Designing a minibinder against ADP-ribosylation factor-like 8

The target, the small GTPase ADP-ribosylation factor-like 8: MGLIFAKLWSFFCNQEHKVIIVGLDNAGKTTILYQFLMNEVVHTSPTIGSNVEEIVVKNTHFLMWDIGGQESLRSSWSTYYSNTEFIILVVDSTDRERLSITKEELYRMLAHEDLRKAAVLIFANKQDMKSCMSAAEISKYLTLSSIKDHPWHIQSCCALTGEGLCQGLEWMTSRAGLR

The starting binder, 66 residues long: PTVPEVARAIDAELAAFLADPEPDYEDHRRRVILLIASLSDREGQMLREHMREVRRILRVFLRARQ

The site spans the target's D25–G28 loop, the helix carrying Y34 and M38, and a neighbouring loop and strands. The binder meets it with its second and third helices. All structures and binding effects here are computed, not measured. Each round edits the parent sequence, meaning the best binder so far.

1. S40H changes a binder loop serine that grazes target D25 and N26. With this edit, predicted association is disfavored relative to the parent sequence. The variant cannot be placed reliably on the target, so its contacts are unknown. A ring may be too bulky for this loop.

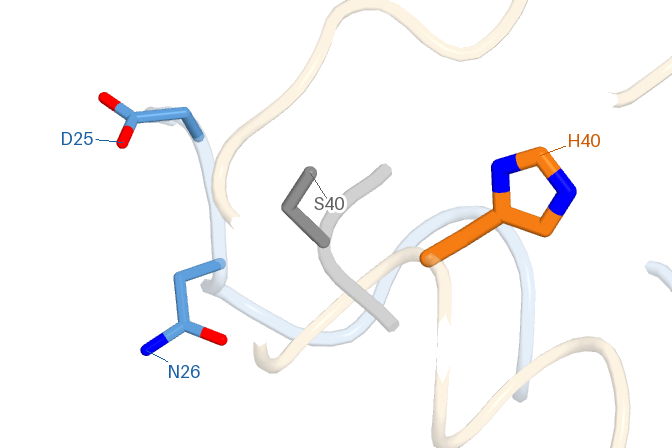
S40H beside target D25 and N26, with the old side chain gray, the new one orange and target residues blue. Throughout, dashed lines are the polar contacts of just the one model drawn; the discussion ignores those that don't recur across predictions.

2. A37P, R52K, R59E and R63K come together. Binder A37, in helix 2, rests on target T31 and L160. In helix 3, R52 brushes target T44, R59 lies against target V41, and R63 has no lasting partner. The set is predicted to be detrimental to binding, and no dependable complex emerges. Proline may disrupt helix 2, though no edit is isolated.

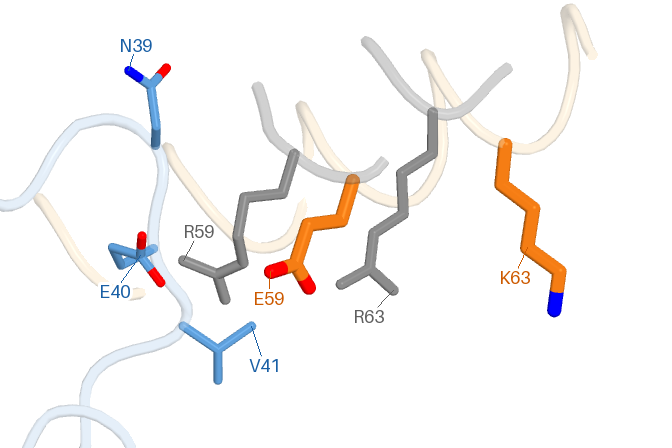
R59E and R63K with target N39, E40 and V41.

3. S40Q returns to the loop serine at the edge of target D25 and N26. Engagement with the target likely fades, and the binder's position is uncertain. Since histidine and glutamine both lose ground, this loop may prefer a small residue, or serine in particular.

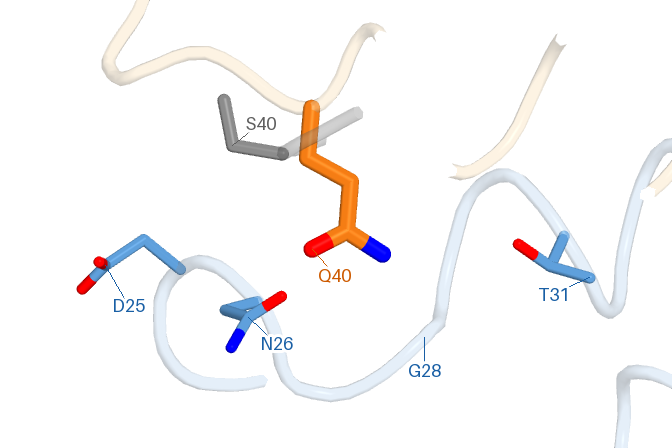
S40Q with target D25, N26, G28 and T31.

4. D41W replaces a helix 3 aspartate that hydrogen-bonds to the backbone of target N26, K29 and T30 and forms a salt bridge with target K29. The edit should make binding weaker. No clear binding mode results. Tryptophan probably cannot replace a compact carboxylate among backbone amides, even though it removes a like charge near target D25 and D66.

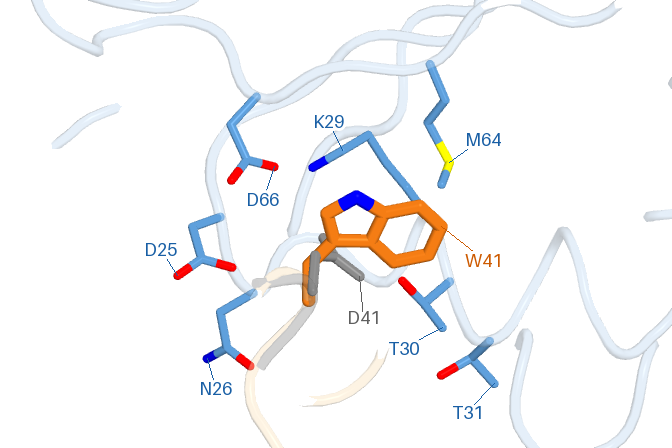
D41W laid onto the parent's pose, with target D25, N26, K29, T30 and D66.

5. E26I alters a helix 2 glutamate in marginal contact with target M1. Modelled association is on par with the parent sequence, which is retained. The isoleucine finds no steady partner, and binder I33 loses its contact with target M38. Position 26 seems to contribute little.

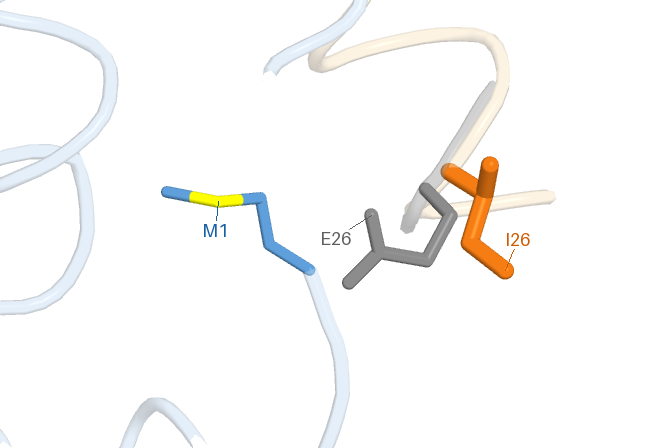
E26I with target M1.

6. L62P falls late in helix 3, where the leucine skims target N39. The edit is predicted to harm binding, and the variant has no reliable placement. With so little contact to lose, the likelier cause is proline interrupting the helix's backbone hydrogen bonds.

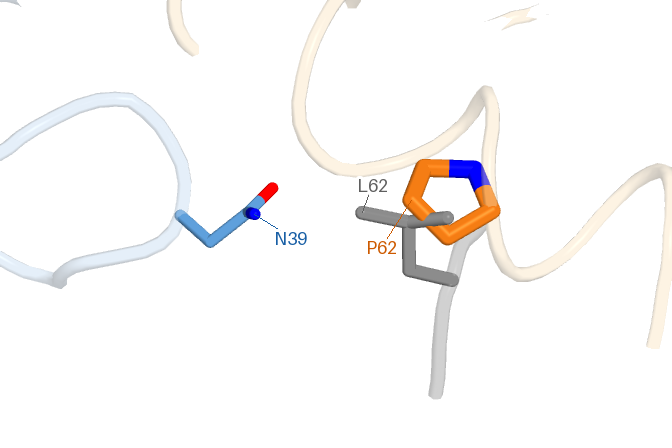
L62P with target N39.

7. A9Q, E22N, R29K and A37G are combined. Binder A9, in helix 1, and E22, in a loop, make no steady target contact. In helix 2, R29 lies against target M1, Q35 and M38 and hydrogen-bonds to Q35, while A37 rests on target T31 and L160. Engagement likely intensifies greatly, and all four edits enter the parent sequence. Binder K29 keeps the packing with target Q35 and M38 and the bond to the Q35 backbone, while G37 only grazes the alanine's partners. Smaller side chains may let the helix settle better, but the contacts neither explain the gain nor single out an edit.

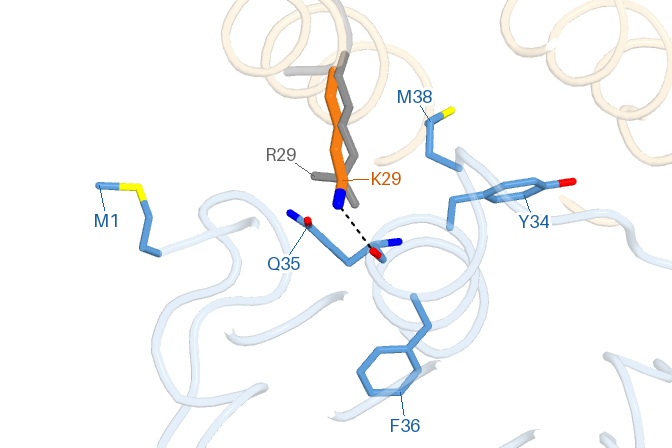
R29K with target M1, Y34, Q35 and M38.

8. E26K, S40A, R48H and R55K are applied together. Binder E26 has no steady partner, and S40 brushes target D25 and N26. In helix 3, R48 forms a salt bridge with target E53, and R55 leans on target M38 and V42. The set should make binding much weaker, and it yields no trustworthy complex. Losing the salt bridge may contribute, as may disturbing S40, but the effects cannot be separated.

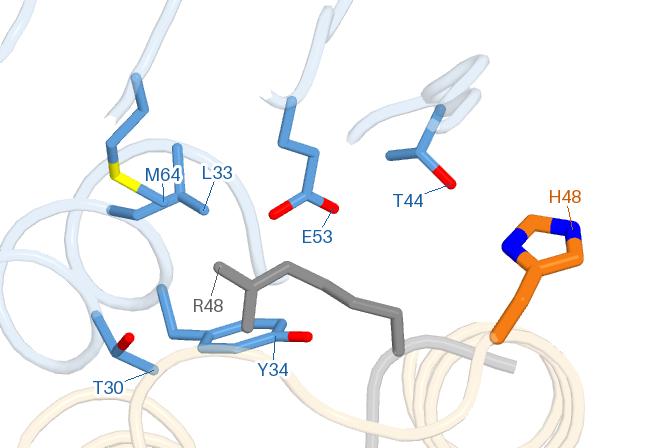
R48H laid onto the parent's pose, with target Y34, T44, E53 and M64.

9. R55I changes only the helix 3 arginine lying against target M38 and V42. Predicted association is strongly favored over the parent sequence, and the edit is carried forward. The isoleucine nestles against target Y34, L37, M38 and P46, a hydrophobic patch that probably suits a branched hydrocarbon better than a charge. Elsewhere, binder Y25 gains a hydrogen bond to the target M38 backbone and contact with target V41, and binder R59 reaches target V42. Binder K29 lets go of target Q35, and binder I33 of target M38.

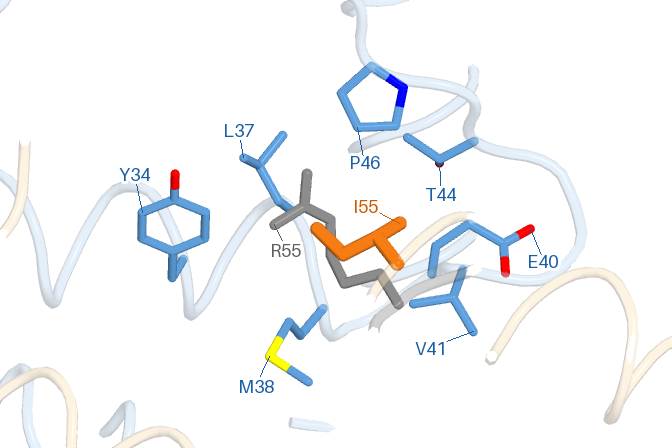
R55I with target Y34, L37, M38 and P46.

10. I33F, G37W, D41N and M51H span both interface helices. Binder I33 contacts target Y34, Q35 and L160, and G37 skims target T31 and L160. Binder D41 bonds to the target backbone from N26 to T30, and M51 rests on target Y34. The combination is predicted to be highly detrimental to binding, with no clear pose. The larger rings may crowd helix 2, and asparagine gives up the charge that pairs with target K29, but no one edit can be blamed.

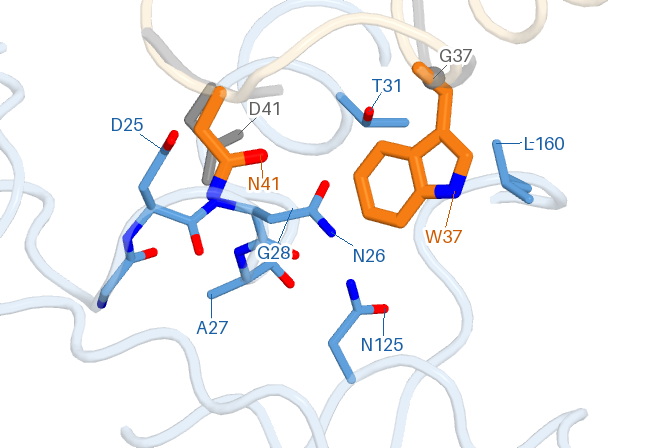
D41N and G37W laid onto the parent's pose, with target D25, N26, G28, T31 and L160.

11. G37A, L39I, Q45R and I55R are made together. Binder G37 grazes target T31 and L160, loop residue L39 grazes target N26, and Q45 in helix 3 meets target M64. Binder I55 covers target Y34, L37, M38 and P46. Engagement likely fades sharply. The new A37 and I39 remain marginal, and R45 gains a hydrogen bond to the target N51 backbone. Binder R55 returns to target M38 and V42, and binder Y25 loses its contacts. This largely reverses round 9, making I55R the leading suspect, though the other edits may contribute.

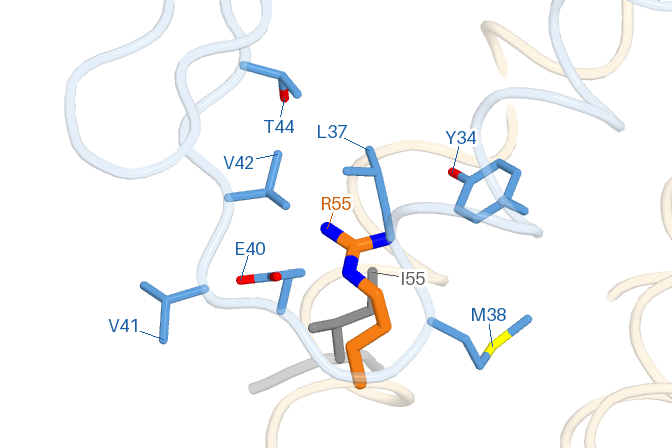
I55R with target Y34, L37, M38 and V42.

12. I33K replaces the helix 2 isoleucine seated against target Y34, Q35 and L160. The edit should make binding far weaker, and the variant cannot be positioned with confidence. A lysine in this largely nonpolar spot would probably shed water without finding a countercharge.

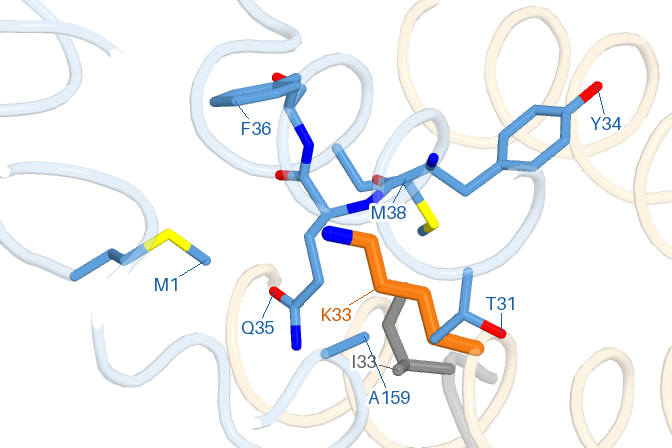
I33K laid onto the parent's pose, with target T31, Y34, Q35 and M38.

13. K29I changes the binder's helix 2 lysine, which lies along target M38. Computed association is strongly disfavored relative to the parent sequence. The isoleucine touches target M38, N39 and V42, but binder Y25 loses target M38 and V41, and binder V32 loses target M38. The branched side chain seems to gain its contacts at its neighbours' expense.

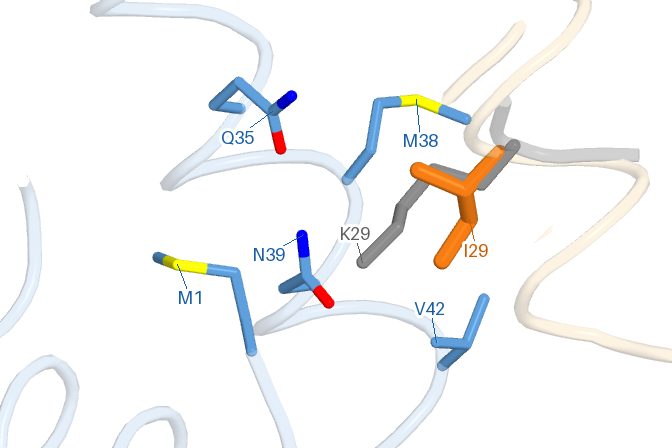
Binder edit K29I with target M38, N39 and V42.

14. R52Y swaps a helix 3 arginine that now rests on target T47 and I48. The edit is predicted to be very damaging to binding. No reliable complex is available to explain why. A flexible, charged side chain may suit this target loop better than a rigid ring.

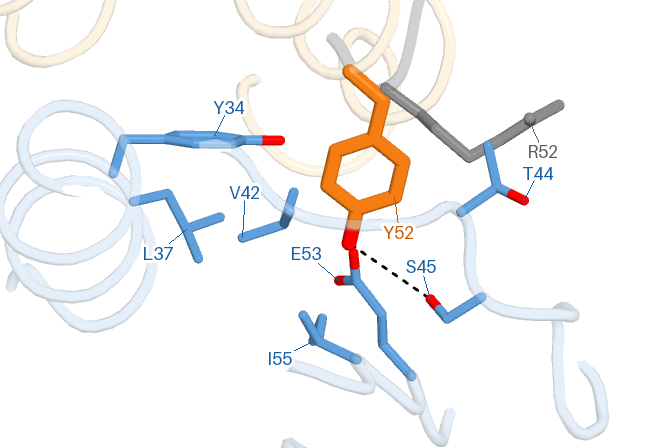
R52Y with target Y34, L37, T44, S45 and E53.

15. R48W replaces a helix 3 arginine that now contacts target I48 and I55 and hydrogen-bonds to the target V52 backbone. Engagement likely remains steady, and the parent sequence stands. The tryptophan spreads over target Y34, L37, P46, I48 and I55. Binder R59 gains a bond to the target V42 backbone, while binder I55 loses target Y34. The added packing may simply offset what is given up.

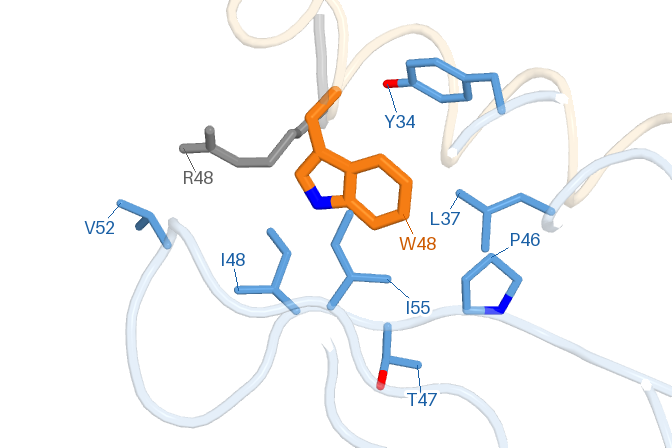
R48W with target Y34, L37, P46, I48, V52 and I55.

16. Y25L, L39F, R52K and R59K come as a set. Binder Y25, in helix 2, bonds to the target M38 backbone and touches target V41. Binder L39 brushes target N26, and R52 meets target T47 and I48. Binder R59 lies along target V41, V42 and S45, with hydrogen bonds to T44 and S45. These edits should make binding much weaker, and the pose is unresolved. Leucine lacks tyrosine's hydroxyl and lysine lacks arginine's broad hydrogen-bonding group, so lost polar contacts are a plausible cause, though none is tested alone.

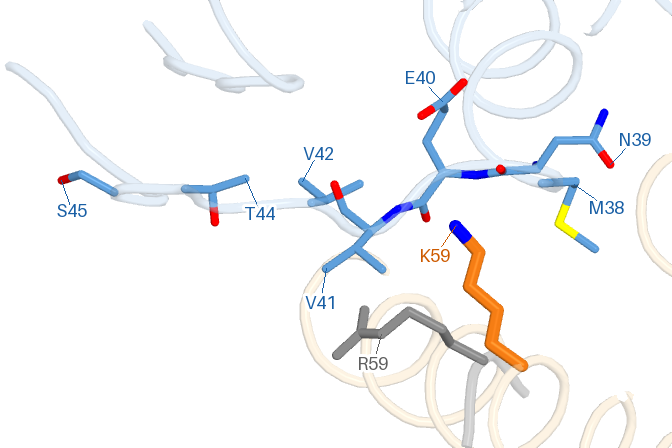
R59K with target V41, V42, T44 and S45.

17. L34A shortens a helix 2 leucine that only just reaches target L160. Predicted association falls far below that of the parent sequence. Alanine makes the same glancing contact, so the interface does not explain the loss. The leucine may support the binder's own fold.

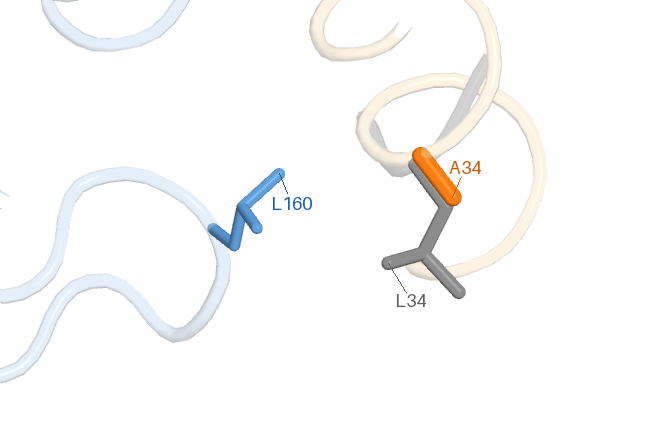
L34A with target L160.

18. A7E, R48L, I55R and L62F are combined. Binder A7, in helix 1, has no steady target partner, and R48 meets target I48, V52 and I55. Binder I55 covers target Y34, L37, M38 and P46, and L62 now rests on target V42. The set is predicted to be strongly detrimental to binding, and no dependable placement is found. Returning arginine to the hydrophobic patch fits rounds 9 and 11 as a cause, but its share is unknown.

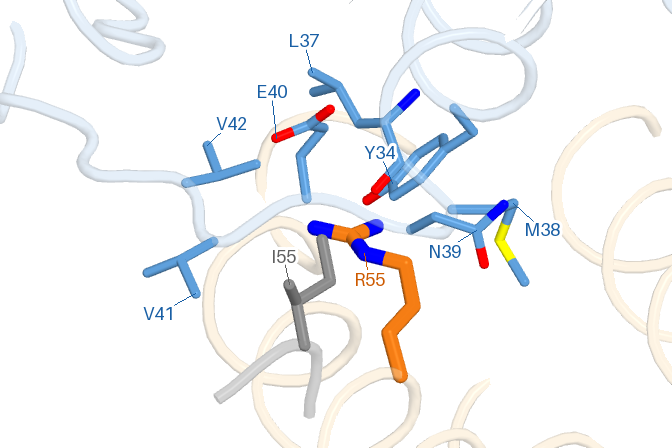
I55R with target Y34, L37, M38, V41 and V42.

The best design is the one from round 9, which carries A9Q, E22N, R29K, A37G and R55I. It is predicted to bind far better than the starting binder, and its interface is modelled with confidence.

Its sequence: PTVPEVARQIDAELAAFLADPNPDYEDHKRRVILLIGSLSDREGQMLREHMREVIRILRVFLRARQ

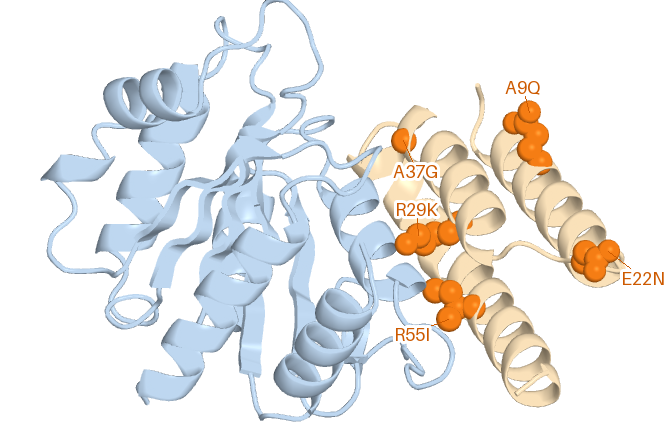
The whole final complex, with the target pale blue, the binder pale orange and side chains that differ from the start shown as orange spheres.

The predictions favor a binder that joins a polar anchor to a hydrophobic face. The anchor is binder D41, whose small acidic side chain sits against the target backbone from N26 to T30 and pairs with target K29. Beside it, binder R42, never edited, forms salt bridges with target D25 and D66. The face covers the target helix around Y34 and M38. There the predictions favor isoleucine over the positive residues tried at binder positions 33 and 55, with the untested V32, I36 and M51 adding further packing.

Around this core, the favored binder keeps lysine at 29, leucine at 34, serine at 40 and arginine at 52. Glycine at 37 and the hydrogen-bonding Y25 and R59 also belong to it, although their evidence comes from combined edits. Binder position 48 accepts either arginine or tryptophan, and position 26 tolerates isoleucine in the starting design.

The predictions argue against proline in the interface helices, bulky residues at binder positions 40 and 41, and positive charge at 33 or 55. They also disfavor extra packing that appears to displace a neighbour's contacts, as isoleucine does at binder position 29.